Q: What is the target?

A: A BON domain-containing protein from Vibrio parahaemolyticus, possibly just one domain of it.

Q: Target sequence: DSKITTIVKTRLLMDTNVSGTDIDVTTENKTVTLTGKVNSDAEHDLALSIANNTNDVNKVVDKIEVVQ

Starting antibody Fv: VH: QVQLVQSGAEVKKPGASVKVSCKASGYTFTKYLINWVRQAPGQGLEWMGLIFPKDGDTNYAQKLQGRVTMTTDTSTSTAYMELRSLRSDDTAVYYCARPYKADGLSYWGQGTLVTVSS VL: DIQMTQSPSSLSASVGDRVTITCKASQNILNYLGWYQQKPGKAPKRLIYSASSLDSGVPSRFSGSGSGTEFTLTISNLQPEDFATYYCQQTFDLPLTFGQGTKLEIK

Folding the sequences together gives this model.
Amino acid sequence: DSKITTIVKTRLLMDTNVSGTDIDVTTENKTVTLTGKVNSDAEHDLALSIANNTNDVNKVVDKIEVVQ
Amino acid sequence: QVQLVQSGAEVKKPGASVKVSCKASGYTFTKYLINWVRQAPGQGLEWMGLIFPKDGDTNYAQKLQGRVTMTTDTSTSTAYMELRSLRSDDTAVYYCARPYKADGLSYWGQGTLVTVSS
Amino acid sequence: DIQMTQSPSSLSASVGDRVTITCKASQNILNYLGWYQQKPGKAPKRLIYSASSLDSGVPSRFSGSGSGTEFTLTISNLQPEDFATYYCQQTFDLPLTFGQGTKLEIK
Repeated sequence: DSKITTIVKTRLLMDTNVSGTDIDVTTENKTVTLTGKVNSDAEHDLALSIANNTNDVNKVVDKIEVVQ
Repeated sequence: QVQLVQSGAEVKKPGASVKVSCKASGYTFTKYLINWVRQAPGQGLEWMGLIFPKDGDTNYAQKLQGRVTMTTDTSTSTAYMELRSLRSDDTAVYYCARPYKADGLSYWGQGTLVTVSS
Repeated sequence: DIQMTQSPSSLSASVGDRVTITCKASQNILNYLGWYQQKPGKAPKRLIYSASSLDSGVPSRFSGSGSGTEFTLTISNLQPEDFATYYCQQTFDLPLTFGQGTKLEIK
């Protein structure tokens, strides 16, 4: 789970279209939970896609708030 | 403009330690992670690990676990990589690098040659 | 760990040629693959990200393709400044791993 958390955090911080510093990532039993704020629906969708495309992830729990 | 400027070359004996610095400028230091990559003379690139400056979290290559420590000083926008118990096969150019667009490595420091010889 | 295997290890070609370098992953890495160019004494420079996306300022004669386990870098209309070593790198899983490199020599 710590490897999954690191990969998701890395991708969120490296994508110029997502404000990675406002999203917290936790992983338990291959379930990734994303918590925090993004500035658009596009950023929200991208954050979920990043987590869902990560190796060995079974489920993504979306707790992201879109603030416009 | 983004710059990563590394400390100068070092010559060390086996068993010693080395600490390479990487001073960042031109961006918000805590927004991007820093990777460390090394390259032995005439050899390919080897990823050593990474650090998140915002919270200090690290992930190290397994073969270096126990010998490497990566840290940051956010007040000086500087990342550090310390490698302990040096061996001759640790002779390499050490790079710090930062991502941009996707999770690859877009911005690289100039490299720091560390020579380990008896 | 995900092993990245490049072929060929080295090649020679003439200005104007089209060359292809292959990178194979030991498991599916989707499109999490970058290509890097390194000239002697310099840090690597990223050419391609996400398997096929051209990085800013990289000439269009460079192109990347592939997904899953097999990827290619193609250099069309080879120029003298393209003499370098080329590396692929996967970013799908930790540890991040590079191919062993391909040395391109210009005749």

Where is the site?

A: Mainly along the target helix carrying Thr6 to Met14, the loop after it, and the region around Asn55. Binder residues are prefixed H: (heavy) or L: (light), target residues have no prefix, and numbering is sequential along each chain. All structures and binding effects here are computed, not measured.

Q: The first step changes L:Tyr32, which rests against Arg11, to Asp, and L:Leu94, which contacts Lys3, Thr6 and Ile7, to Phe. Would this improve on the start?

A: No, it is a predicted setback. No reliable placement emerges, and neither edit can be singled out.

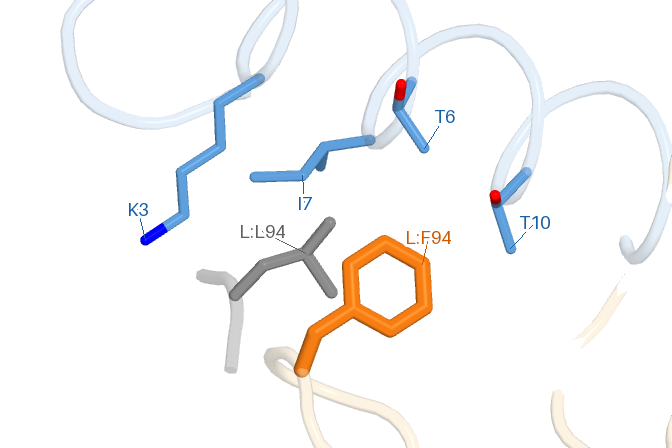
L:Leu94 to Phe near Lys3, Thr6, Ile7 and Thr10, with the old side chain gray, the new one orange and target residues blue. These views use one predicted model apiece and draw its polar contacts as dashes; the text goes by what most predictions agree on, which may be fewer bonds.

Q: H:Tyr32, grazing Leu13, goes to Asp, and framework L:Tyr49, without steady target contact, goes to Phe. Should I prioritize this pair?

A: Yes, predicted binding rises, and both edits carry forward. Their contacts are unchanged, while H:Asp103 stops packing against Arg11, so the contacts don't explain the gain.

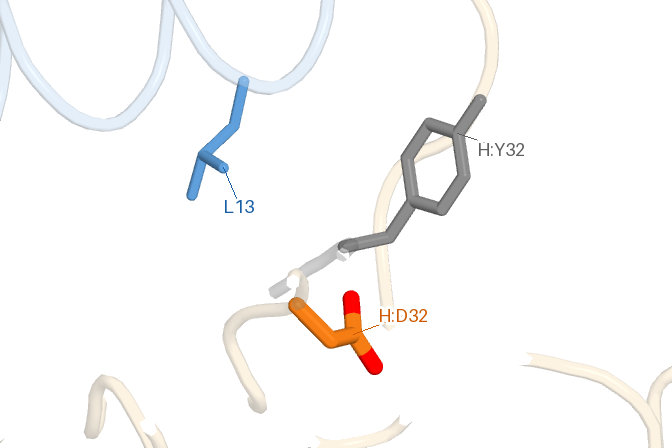
H:Tyr32 to Asp beside Leu13.

Q: L:Asp93 forms a salt bridge with Lys3 and a hydrogen bond with Asn55, close to the like-charged Asp56. How does L:Asp93 to Glu look?

A: Poor; modelled binding deteriorates, so Asp stays. The variant's position is uncertain. With the charge conserved, the extra length may misalign those polar contacts.

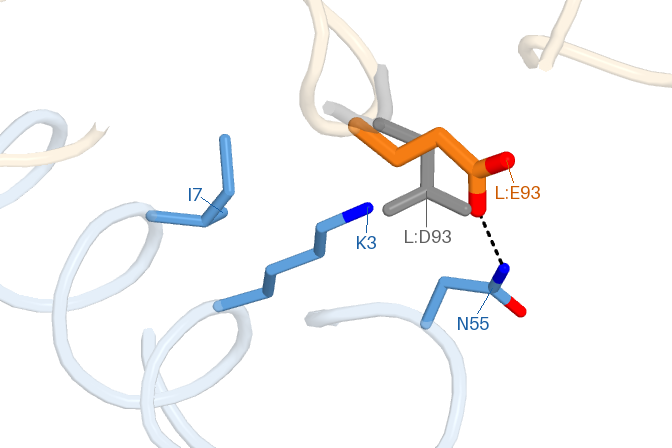
L:Asp93 to Glu with Lys3, Ile7 and Asn55.

Q: L:Phe92 lies against Asn55, its backbone hydrogen-bonded to Arg11. Would binding be better or worse after L:Phe92 to Tyr?

A: Neither, it should be similar, and Phe stays. Tyr keeps both contacts, so the hydroxyl seems to add little.

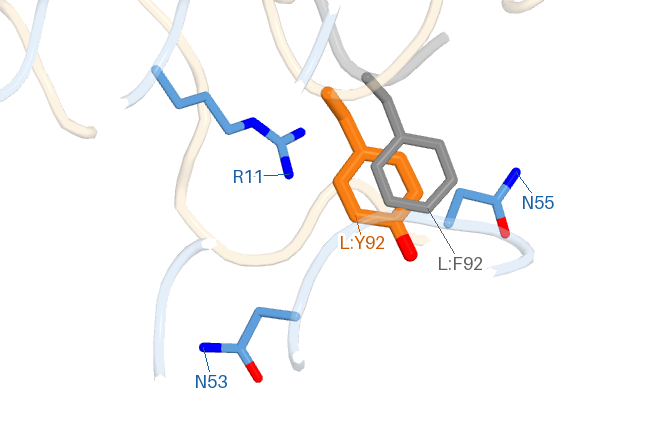
L:Phe92 to Tyr with Arg11, Asn53 and Asn55.

Q: H:Leu33 sits against Thr10. Would H:Leu33 to Arg improve on the best design so far?

A: No, it is a large predicted setback and is dropped. No dependable binding mode appears. A long, charged side chain probably fits badly against this helix face, with Lys9 nearby.

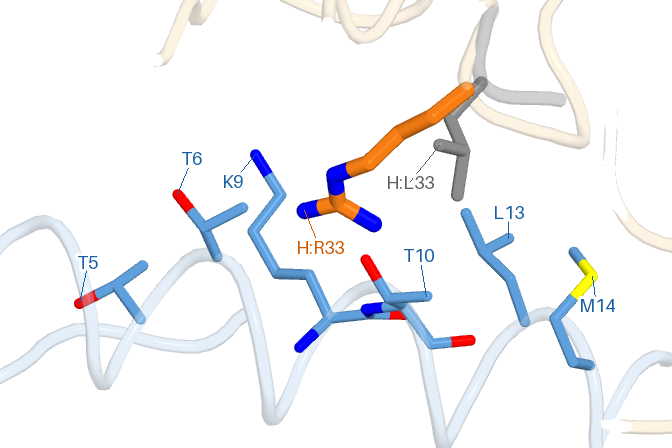
H:Leu33 to Arg near Lys9, Thr10, Leu13 and Met14.

Q: L:Tyr32 still leans on Arg11. Should I prioritize L:Tyr32 to Asn?

A: Yes, predicted binding rises sharply, making this the best design so far. Asn only brushes Arg11 and Asp15, and the binder shifts. H:Leu33 gains Leu13, H:Leu50 moves from Thr6 to Thr10, and H:Lys54 forms a salt bridge with Asp24. H:Phe52 leaves Thr6, and H:Asp103 loses its bridge to Arg11. A smaller, neutral residue may let the whole interface settle better.

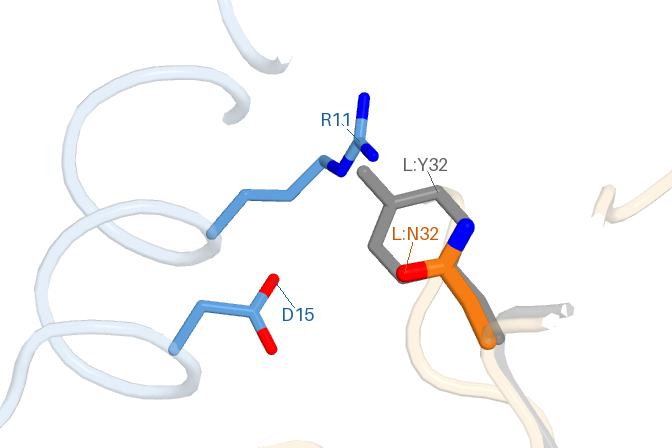
L:Tyr32 to Asn beside Arg11 and Asp15.

Q: L:Phe92 now contacts Arg11, Asn53 and Asn55. How does L:Phe92 to Asn look?

A: Very poor; computed binding deteriorates greatly, so Phe remains. Asn merely skims Ile7, Arg11 and Asn55. Since Tyr was tolerated, a broad aromatic surface is probably what matters.

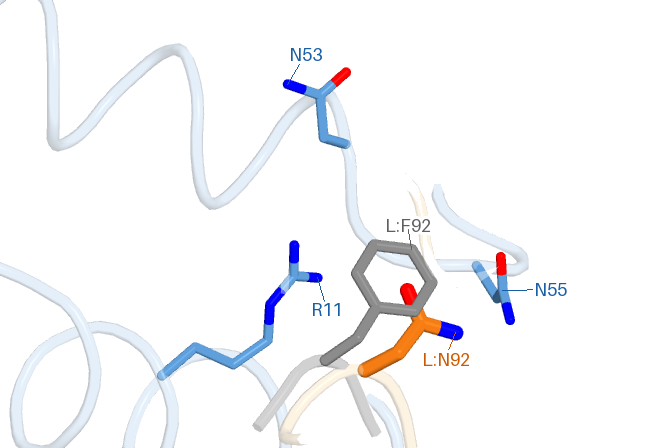
L:Phe92 to Asn with Arg11, Asn53 and Asn55.

Q: H:Lys54 pairs with Asp24, and H:Lys101 lightly touches Met14 through Asn17. Better or worse after H:Lys54 to Asn and H:Lys101 to Gln?

A: Neither, binding is expected to be similar, and both lysines stay. The salt bridge disappears and Gln only grazes Asn17, suggesting that these charges contribute little here.

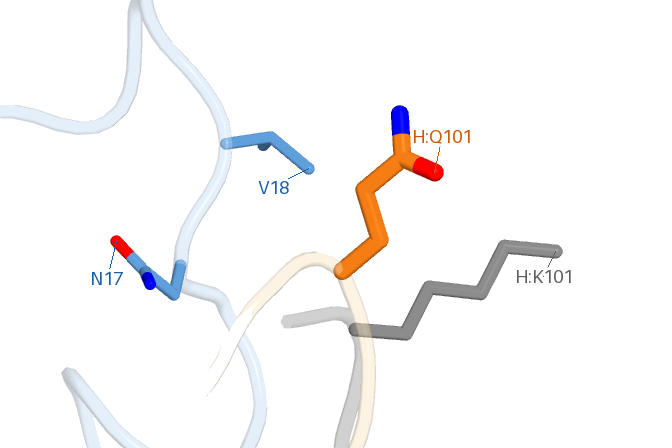
H:Lys101 to Gln near Asn17 and Val18.

Q: L:Thr91 rests on Met14. Would swapping in L:Thr91 to Pro be an improvement?

A: No, the prediction is a major setback, so Thr is kept. The variant finds no convincing placement. Proline restricts the backbone and may distort CDR-L3, which carries neighbouring contact residues too.

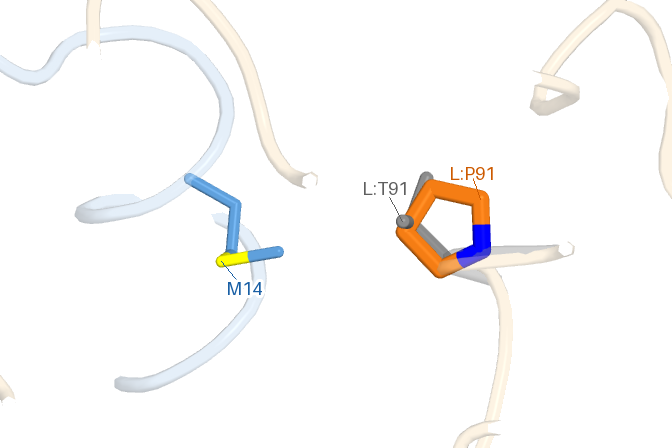
L:Thr91 to Pro beside Met14.

Q: L:Leu94 covers Thr6 and Ile7. Should I prioritize L:Leu94 to Gln?

A: No, leave it out; predicted binding falls steeply, with no trustworthy pose. A polar amide likely suits Ile7 poorly. The earlier pair containing Phe also fared worse, so size may matter alongside hydrophobicity.

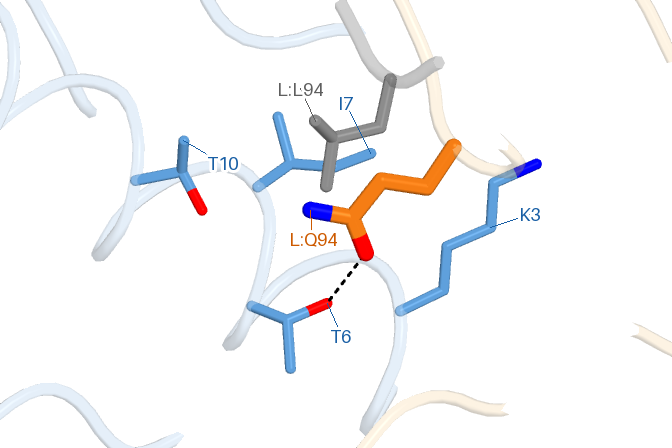
L:Leu94 to Gln near Lys3, Thr6, Ile7 and Thr10.

Q: H:Gly104 makes slight contact with Met14. How does H:Gly104 to Asp look?

A: Promising: modelled binding improves, and the edit is kept. Asp has no steady target contact itself, but H:Phe52 regains Thr6, H:Lys101 hydrogen-bonds to the Leu13 backbone, and L:Arg46 to Thr16. The effect is probably indirect, through the shape of CDR-H3.

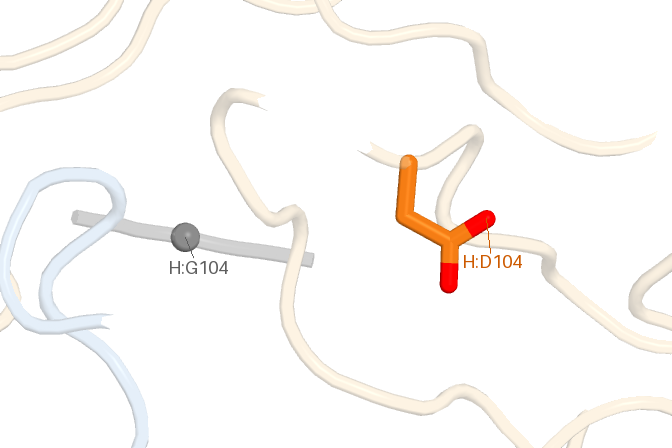
H:Gly104 to Asp, with no target residue close enough to draw.

Q: H:Leu50 contacts Thr10, and H:Pro99 lies against Leu13 and Met14. Better or worse after H:Leu50 to Thr and H:Pro99 to Arg?

A: Much worse, by prediction, and both are dropped. The binding mode becomes uncertain. Either a smaller residue at Thr10 or a charge on the hydrophobic patch could be responsible.

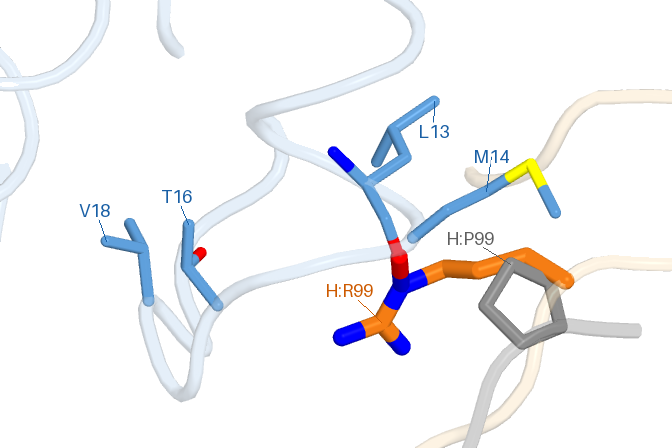
H:Pro99 to Arg near Leu13, Met14, Thr16 and Val18.

Q: L:Asn32 brushes Arg11, and L:Phe49 rests on Thr16. Would L:Asn32 to Tyr with L:Phe49 to Pro improve on the best design so far?

A: No, it is a large computed setback, and neither is kept. Tyr lies against Arg11, Pro still meets Thr16, and the L:Phe92 backbone bonds to Arg11 again. However, L:Arg46 loses Thr16, L:Phe92 loses Asn53, and L:Asp93 loses its bond to Asn55. Restoring Tyr plausibly undoes the earlier gain, though a framework proline may also hurt.

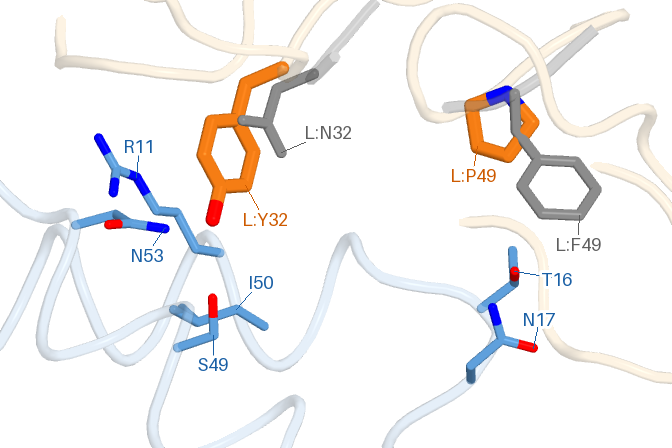
L:Asn32 to Tyr and L:Phe49 to Pro near Arg11, Thr16, Asn17 and Asn53.

Q: H:Asp32 grazes Leu13, while H:Phe52 spans Thr6, Lys9, Thr10 and Leu13. Should I prioritize H:Asp32 to Leu with H:Phe52 to Leu?

A: No, set them aside; predicted binding falls sharply, without a reliable placement. Losing the ring's broad cover of the helix is a likely cause, but neither edit is isolated.

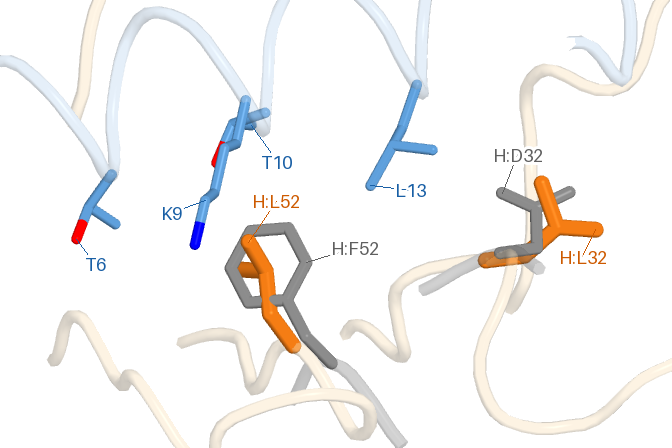
H:Phe52 to Leu and H:Asp32 to Leu near Thr6, Lys9, Thr10 and Leu13.

Q: H:Pro99 sits against Leu13 and Met14. How does H:Pro99 to Ala look?

A: Very poor; expected binding deteriorates greatly, so Pro stays. Ala keeps both contacts, H:Tyr100 reaches Asn17, and L:Asn32 engages Arg11 and Asp15. But the contacts that came with H:Asp104 vanish. Proline's rigidity may hold CDR-H3 in shape, which would also fit the Arg result.

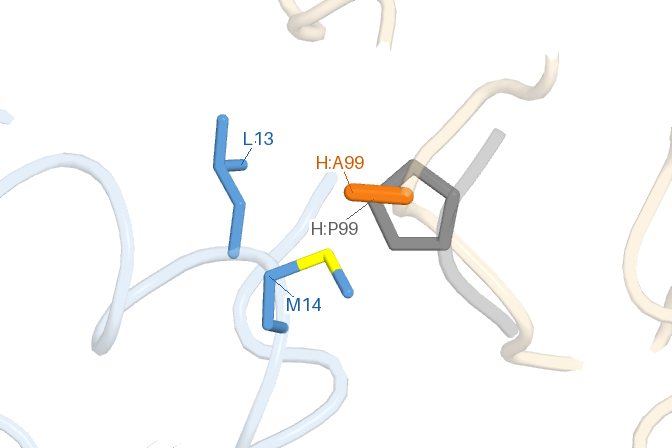
H:Pro99 to Ala beside Leu13 and Met14.

Q: Which design is best overall?

A: The one combining H:Tyr32 to Asp, H:Gly104 to Asp, L:Tyr32 to Asn and L:Tyr49 to Phe. It is predicted to bind far better than the start, with a confidently modelled interface.

Its sequence: VH: QVQLVQSGAEVKKPGASVKVSCKASGYTFTKDLINWVRQAPGQGLEWMGLIFPKDGDTNYAQKLQGRVTMTTDTSTSTAYMELRSLRSDDTAVYYCARPYKADDLSYWGQGTLVTVSS VL: DIQMTQSPSSLSASVGDRVTITCKASQNILNNLGWYQQKPGKAPKRLIFSASSLDSGVPSRFSGSGSGTEFTLTISNLQPEDFATYYCQQTFDLPLTFGQGTKLEIK

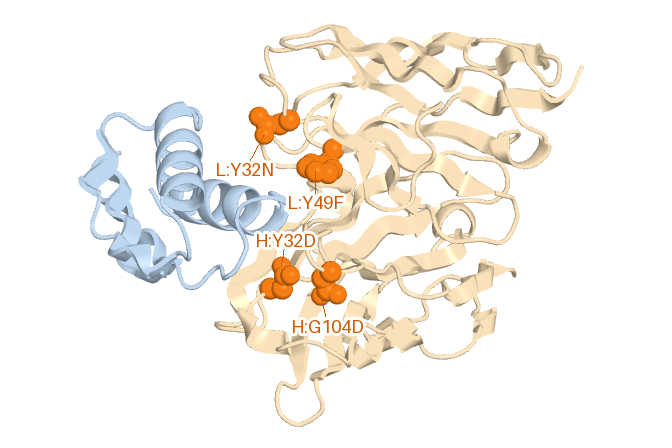
The whole final complex, with the target pale blue, the binder pale orange and side chains that differ from the start as orange spheres.

Q: What does this target want from a binder?

A: The predictions favor nonpolar cover along the helix: H:Leu33, H:Leu50 and H:Phe52 around Thr10, rigid H:Pro99 at Leu13 and Met14, and L:Leu94 at Thr6 and Ile7. Beside Arg11, they favor an aromatic ring at L:92 and small, neutral Asn at L:32. Polar contacts complete the interface: H:Asp55 and H:Asp57 with Lys9, L:Asp93 with Asn55, and CDR-H3 and L:Arg46 with Thr16, apparently helped by H:Asp104. They disfavor charged or polar replacements for H:Leu33 and L:Leu94, a longer acid at L:93, proline at L:91, and giving up proline at H:99.